# A helical minibinder against a CHASE3 domain

The binder covers a largely helical surface of a CHASE3 domain-containing protein from Pseudomonadota, where exposed hydrophobic side chains lie among charged and polar ones.

Target sequence: MHLKAKLKIYYFTAIFSVFFAIAGFSYNTWRMEVTEDNNNIRTAAFEVIIVLAELEQVIYAAHYDQNESEGNPRVGWVKVGLASDLSALVGPEIENSMKKVTAEWSDASPYLTDRDTNVKPLIDSITEVRMKIKHVLKTLD

Starting binder, 93 residues: SEIEKELKITEKELKAWRRLYRNLQEQVKELKRIIRLKRQALRNTPRRNTQQRKKIKFILKVVIARLQQTQAETRAAKKEVERLEAREKILKS

Folding the sequences together gives this model.
């Protein structure tokens, strides 16, 4: 009882400490390095589109071609992370849309090479982000 | 038994955290590869093309920040694996 309570408190504290360190580091890094408005937004927006296209290539290679070398889920995790980071620099609507991509990726990624895995929700979520970014880019012109 | 149930839970968690740790290590490798490619692209961009160089530097800073965050996550995952390995050893004794 006493030992279990101490372990739960330590475990909970350690998890929160890691979470806060990661969140604080990411937020501060991005805020400090973003110094310009429309040019930075445009640059980030184009890069999100590129990174999402690369993520689709990973999905396509893994799911349709059964190619684990080109369809490496760990590369896919990097693409999702970078797209999410960059999307925050584009705007809150794009950042929020990337949350759905991240969730759909997380659900599908362990099973991408399984032919029965339904990848359509993941692909649709990526398409939605791309369409919103294209809209943002038009408003910046 | 209670110990056997706790051991099964610990072994399941350990398997998941080891998979996450390996995944994060591979993500670090991929991020380092991307950084290397971006630095090469910067070296290959003429100094006159200040706008393209600025774009590459902006993206490079974002990738480096992601690398640093991923390295922190890797260290945290390693600590969790070590904690669970110690617990498993206790439960098996």
């Amino acid at each position: 009882m006493h030992l279990k309570a101490k372990l739960k408190i330590y475990y909970f504290t350690a998890i929160f400490s890691v979470f806060f360190a990661i969140a604080g580091f990411s937020y501060n890094t991005w805020r400090m390095e973003v110094t310009e408005d429309n040019n930075n937004i445009r640059t980030a927006a184009f890069e999100v589109i590129i990174v999402l296209a690369e993520l689709e290539q990973v999905i396509y290679a893994a799911h349709y071609d059964q190619n684990e070398s080109e369809g490496n889920p760990r590369v896919g995790w990097v693409k999702v992370g970078l797209a999410s980071d960059l999307s925050a620099l584009v705007g809150p609507e794009i950042e929020n849309s990337m949350k759905k991509v991240t969730a759909e990726w997380s659900d599908a990624s362990p099973y991408l090479t399984d032919r029965d895995t339904n990848v359509k929700p993941l692909i649709d979520s990526i398409t939605e982000v791309r369409m919103k970014i294209k809209h943002v880019l038009k408003t910046l012109d | 038994s209670e110990i056997e149930k706790e051991l099964k839970i610990t072994e399941k968690e350990l398997k998941a955290w080891r998979r996450l740790y390996r995944n994060l290590q591979e993500q670090v490798k991929e991020l380092k590869r991307i950084i290397r490619l971006k630095r090469q692209a910067l070296r290959n961009t003429p100094r006159r093309n200040t706008q393209q160089r600025k774009k590459i530097k902006f993206i490079l800073k974002v990738v480096i920040a992601r690398l640093q965050q991923t390295q922190a996550e890797t260290r945290a995952a390693k600590k969790e694996v070590e904690r669970l390995e110690a617990r498993e050893k206790i439960l098996k004794s």

At the outset, binder helix 1 runs along the target from R74 to L82 and reaches target E47. Helix 2 covers the target patch formed by N40, T43, A44, L86 and L89, and meets target D85.

All structures and outcomes here come from computational prediction of the interface, and none has been checked by experiment. Each variant is built on the incumbent, the best design so far, and compared with it. Mutations always refer to the binder.

## Helix 2 and the patch around target T43

The variant carrying E6R, F58D and R83Q scores far below the incumbent and cannot be placed on the target with confidence. Of the three original residues, only F58 makes steady contact, resting against target N40, T43, A44 and L89. Aspartate removes the ring and brings a charge to a partly hydrophobic patch. That is the likeliest cause, though the other mutations are not excluded.

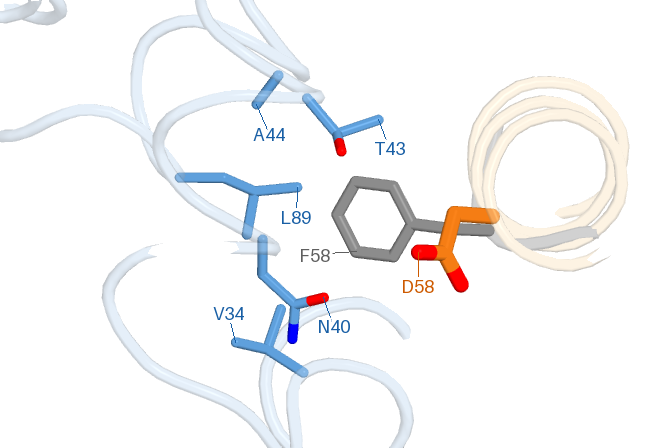
F58D overlaid on the earlier pose near target V34, N40, T43, A44 and L89, with the old side chain gray, the new one orange and target residues blue. These views use one predicted model apiece and draw its polar contacts as dashes; the discussion ignores those that don't recur across predictions.

F58L with Q69M scores level with the incumbent, which stays. In a shifted pose, leucine keeps target N40 and T43 but loses A44 and L89, while binder V63 picks up target L82. Q69 only grazes target S26, and methionine finds no steady partner. A smaller hydrophobic residue thus appears tolerable at 58.

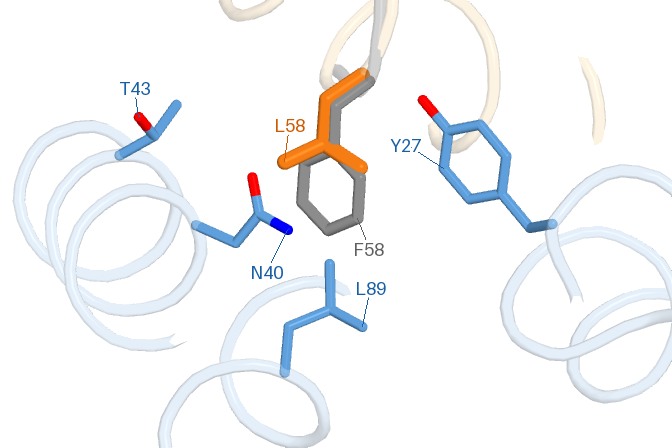
F58L near target Y27, N40, T43 and L89, with the old binder overlaid on the new pose.

## Helix 1 along target R74 and V78

N23D together with E30P scores far below the incumbent, and the predicted binding mode becomes unreliable. In the incumbent, N23 lies against target R74, and E30 against target V75 and V78. Proline lacks the amide hydrogen needed for helical hydrogen bonding, so it may distort helix 1 where it crosses the target. The pair says little about D23 alone.

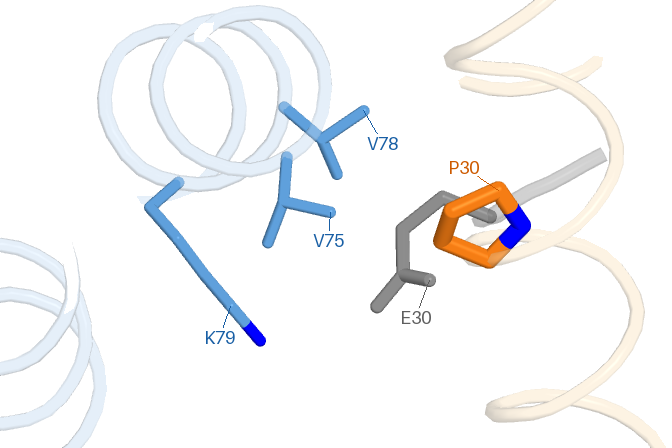
E30P overlaid on the earlier pose beside target V75, V78 and K79.

With E26I and Q68I, the design scores below the incumbent. Isoleucine still touches target R74, as E26 does, and position 68 has no steady contact in either form. The pose shifts and binder E30 gains a salt bridge to target K79. Losing a negative charge beside the arginine may outweigh that gain.

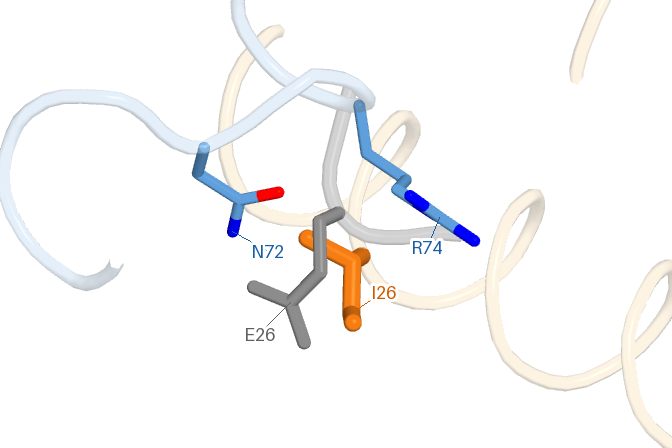
E26I beside target N72 and R74.

The combination of E26R and E80D scores far below the incumbent. R26 remains against target R74, now bringing two positive charges together, and the pose moves. Position 80 has no steady partner before or after. Acidic, neutral and basic residues at 26 therefore fall in the order electrostatics would suggest, although each comparison includes a second mutation.

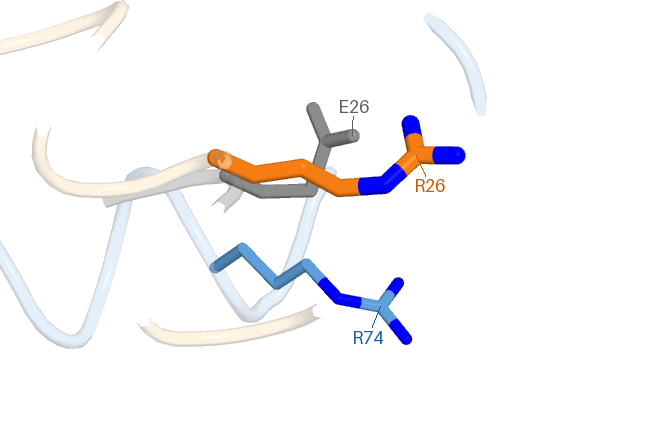
E26R next to target R74.

E30F paired with A65V scores far below the incumbent, with no dependable model of the complex. A phenyl ring might seem suited to target V75 and V78, but it could be too bulky for the space E30 fills, and it cannot pair with nearby target K79. A65 only brushes target W30, yet valine is β-branched and less comfortable in a helix, so either mutation could be responsible.

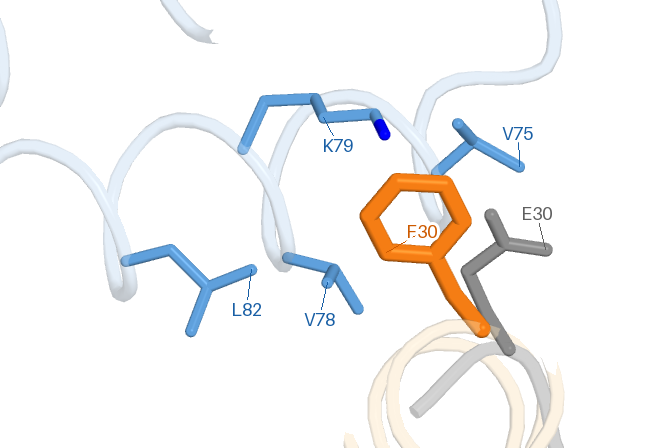
E30F overlaid on the earlier pose near target V75, V78, K79 and L82.

## Helix 2 at target G81 and D85

A variant with E6K, R66F and A76P scores far below the incumbent and has no convincing placement. R66 lies across target G81 and L82, hydrogen bonds to the G81 backbone and forms a salt bridge with target D85. Phenylalanine can supply neither polar interaction. E6 and A76 have no steady target contact, but proline at 76 could separately damage helix 2.

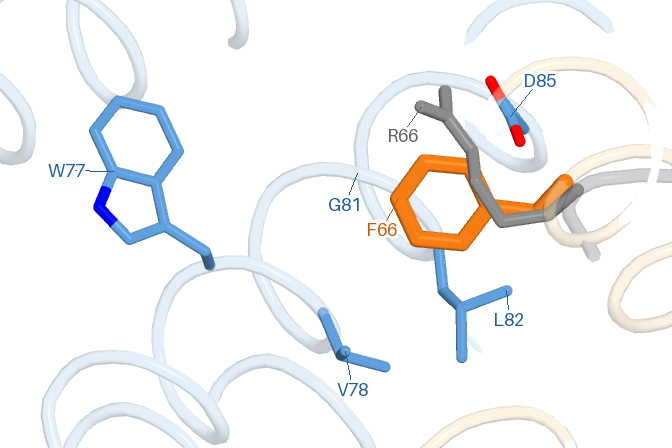
R66F overlaid on the earlier pose near target W77, V78, G81, L82 and D85.

K38I plus R66H also scores far below the incumbent, leaving the binder's position uncertain. Isoleucine cannot maintain the salt bridge from K38 to target E47. Histidine is shorter than arginine and mostly neutral, making it a poor partner for target D85. Both ion pairs are probably lost, and their contributions cannot be separated.

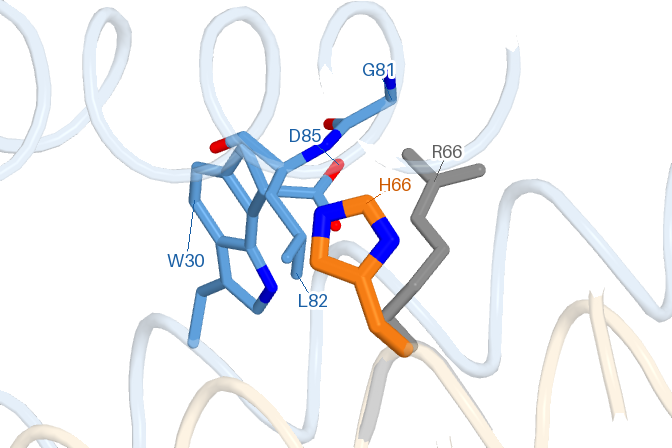
R66H overlaid on the earlier pose near target W30, G81, L82 and D85.

## The surfaces around target W77 and N39

I9E with Q27M scores above the incumbent and replaces it. Position 9 has no steady target contact either way. Q27 lies on target W77 and V78, and methionine keeps both while also reaching target R74. Its flexible, nonpolar side chain suits a surface of indole, valine and the aliphatic stem of arginine. The contacts point to M27, although removing a possibly exposed isoleucine could also help.

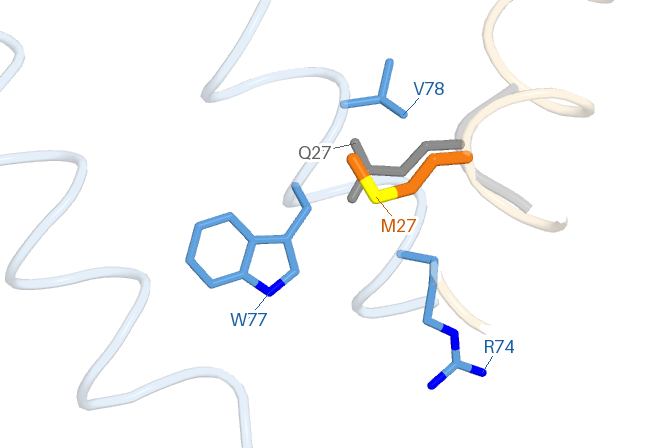
Q27M against target R74, W77 and V78.

Adding K55N and E73Q gives a variant that scores above the incumbent, and both are carried forward. K55 simply leans on target T43, whereas asparagine keeps that contact and hydrogen bonds to target N39 and T43. A short amide seems well matched to these small polar neighbours. Position 73 touches target F19 before and after. Binder W17 and L20 also gain contacts, with target F19 and F16 respectively, so the benefit may be spread across the interface.

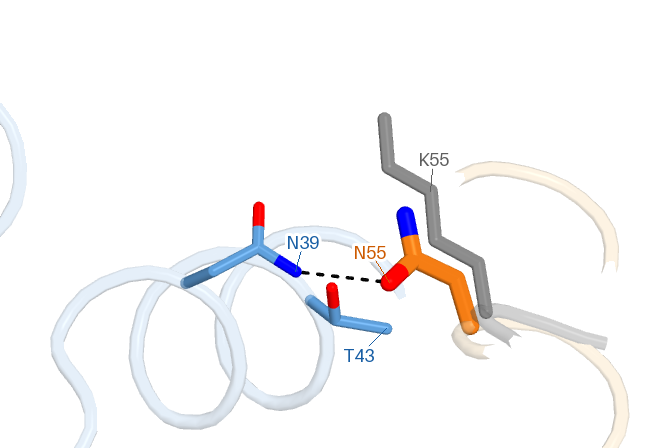
K55N beside target N39 and T43.

## Across the central contacts

F58I combined with A65I scores far below the incumbent, and the prediction no longer settles on a credible complex. In the incumbent, F58 spans target W30, V34, N40, T43, A44 and L89, while A65 touches target F25. Since leucine is tolerated at 58, losing aromaticity is an insufficient explanation. The branched shape of isoleucine may fit badly there, or at 65, where valine has also accompanied a large drop.

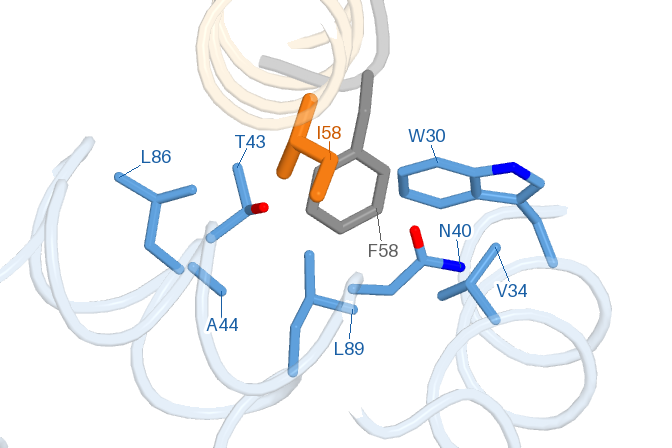
F58I overlaid on the earlier pose among target W30, V34, N40, T43, A44, L86 and L89.

The E30G and R66P variant scores far below the incumbent and cannot be positioned reliably. Glycine gives up the side chain that covers target V75 and V78 and now pairs with target K79. Proline gives up the arginine's interactions with target G81, L82 and D85. Both are also poor helix formers, so the binder's fold may suffer along with its contacts.

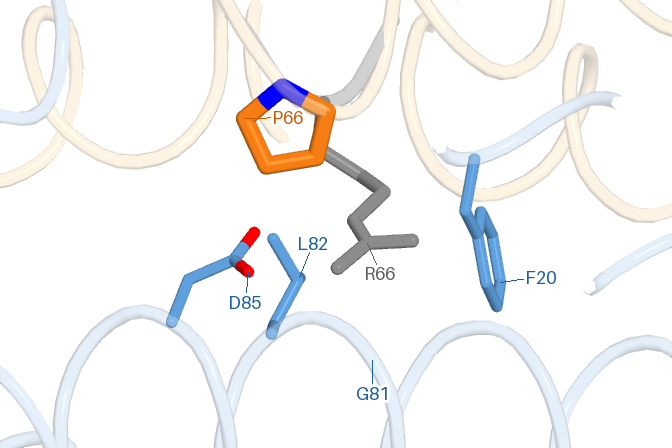
R66P overlaid on the earlier pose near target F20, G81, L82 and D85.

With M27Q and N55Q, the design scores below the incumbent. The restored Q27 holds only target V78, losing R74 and W77. Q55 still touches target T43 but makes neither of the asparagine's hydrogen bonds, perhaps because the extra methylene misplaces its amide. Binder W17, L20 and V63 also lose contacts with target F19, F16 and L82 respectively. This supports M27 and N55 as a pair without apportioning the credit.

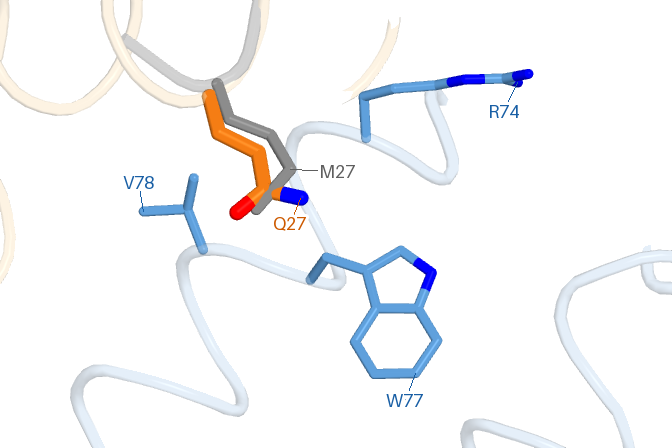
M27Q beside target R74, W77 and V78.

## The flanks of the interface

W17F, N23D and K61W together score above the incumbent, and this variant takes its place. The pose shifts: where W17 touches target I15 and F19, F17 sits against target L3, K6, L7 and Y10. Binder L20 moves from target I15 and F16 to L7, and binder E13 reaches L3. D23 keeps the asparagine's contact with target R74, adds a salt bridge to it, and both touches and hydrogen bonds to target Y11. W61 retains the lysine's contact with target W30 and adds F19.

Hydrophobic side chains now meet the target's N-terminal helix, and another acid complements R74. These gains plausibly outweigh binder F58 losing target W30 and binder R19 approaching the like-charged R74, but no single mutation can be credited. The presence of D23 here also makes proline the stronger suspect in the earlier N23D and E30P variant.

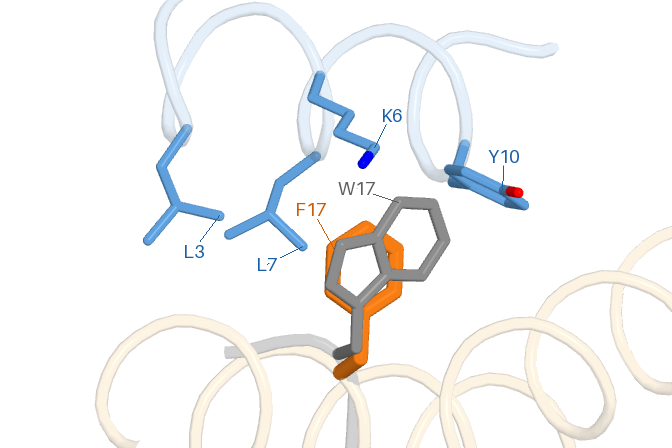
W17F against target L3, K6, L7 and Y10, with the old binder overlaid on the new pose.

R33E with Q69K scores about even with the incumbent and is not adopted. Glutamate removes the positive charge that R33 holds near target K79, but finds no steady partner. Q69 skims target T13 and F16, while lysine settles against T13. Both changes look mildly helpful, and the contacts do not explain the absence of a gain.

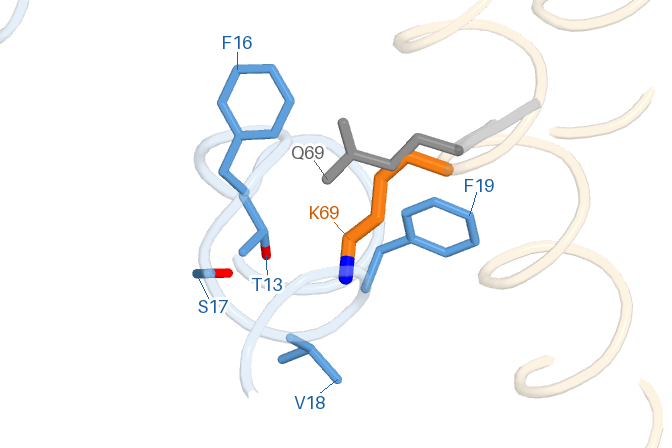
Q69K near target T13, F16, S17, V18 and F19.

## Helix 1 and helix 2 across the shared face

F58L, this time with A65Q, scores on a par with the incumbent, which remains in place. F58 touches target V34, N40, T43 and L89, whereas leucine keeps only N40. Position 65 has no steady partner in either design. Binder E13 gains a salt bridge to target K6, and binder D23 no longer rests against target Y11. Once again, the full reach of the phenyl ring appears dispensable.

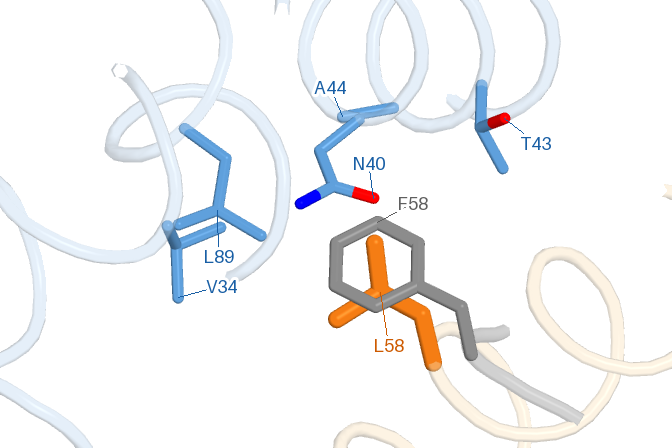
F58L near target V34, N40, T43, A44 and L89.

E30D alongside E80F scores far below the incumbent. Aspartate keeps the charge and the contact with target V75, but loses V78 and the salt bridge to K79, suggesting that side-chain length matters. F80 loses the salt bridge that E80 now makes with target K6. Binder E13 also parts from target L3, and binder F17 from K6 and L7, so the damage may arise at either site.

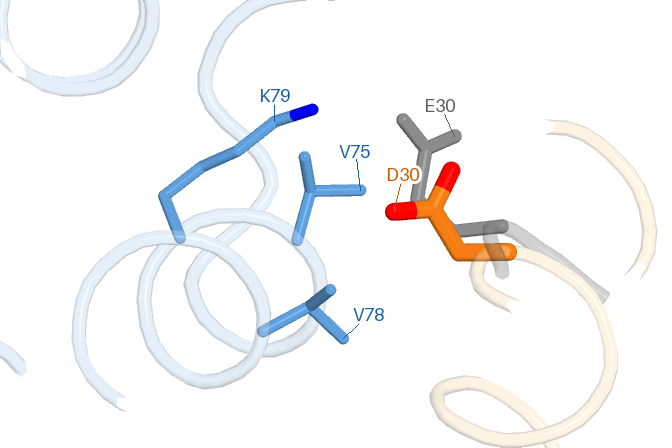
E30D beside target V75, V78 and K79.

The variant bearing E30I and I59L scores far below the incumbent, with no trustworthy arrangement of the two chains. Isoleucine at 30 offers a hydrophobic surface to target V75 and V78 but no charge for K79. I59 rests on target T43 and E47, and leucine changes its shape without changing its size. Position 30 is the stronger suspect, given the other variants there, though I59L is untested alone.

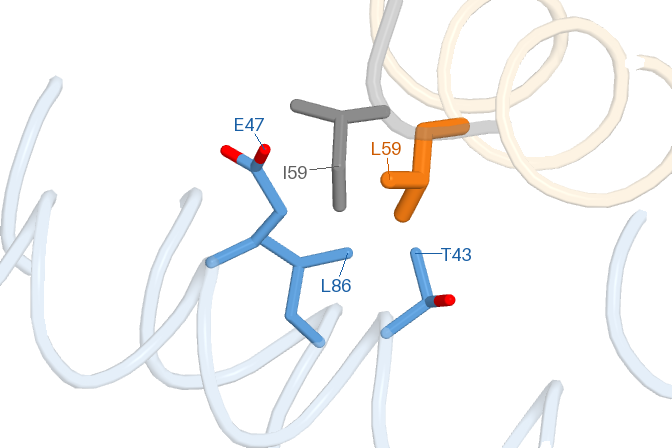
I59L near target T43, E47 and L86.

F17Y, L20G and K38N together score far below the incumbent, and the modelled complex loses its definition. Tyrosine adds a hydroxyl to the ring that lies among target L3, K6, L7 and Y10. Glycine removes the side chain covering target L7, Y10 and Y11 and may loosen helix 1. Asparagine cannot preserve the salt bridge to target E47. Any of these could contribute.

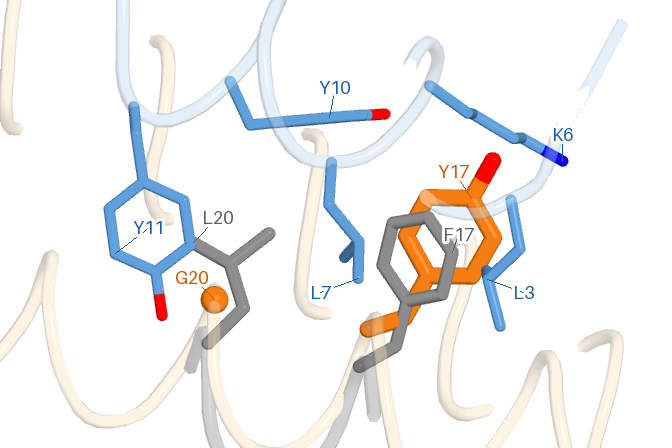
F17Y and L20G overlaid on the earlier pose beside target L3, K6, L7, Y10 and Y11.

## The interface as a whole

The best design carries I9E, W17F, N23D, Q27M, K55N, K61W and E73Q. It scores far above the starting binder, and its interface is predicted with confidence.

Final binder: SEIEKELKETEKELKAFRRLYRDLQEMVKELKRIIRLKRQALRNTPRRNTQQRKNIKFILWVVIARLQQTQAQTRAAKKEVERLEAREKILKS

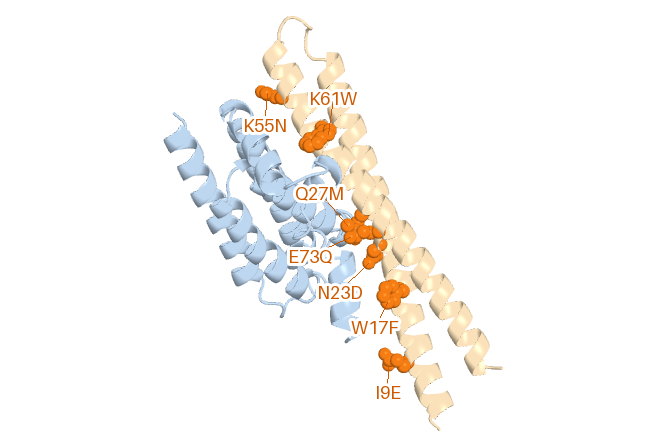
The final complex, with the target pale blue, the binder pale orange and side chains that differ from the start shown as orange spheres.

On helix 1, the predictions favor hydrophobic residues at binder positions 17 and 20 against the target's N-terminal helix, and methionine at 27 over target W77 and V78. They favor acids at 23 and 26 around target R74, and glutamate at 30, long enough to cross target V78 and reach K79. Every variant that replaces E30 or R66 scores far below its incumbent, though always with other mutations present.

On helix 2, the predictions favor a short amide at 55 for target N39 and T43, phenylalanine or leucine at 58, and arginine at 66 for target D85. The best model also places binder W61 against target F19 and W30, and pairs binder K38 and E80 with target E47 and K6 respectively. The changes to avoid, on this computed evidence, are a positive charge at 26, an acid at 58, β-branched replacements at 58 or 65, proline or glycine within the contacting helices, and mutations that remove these salt bridges.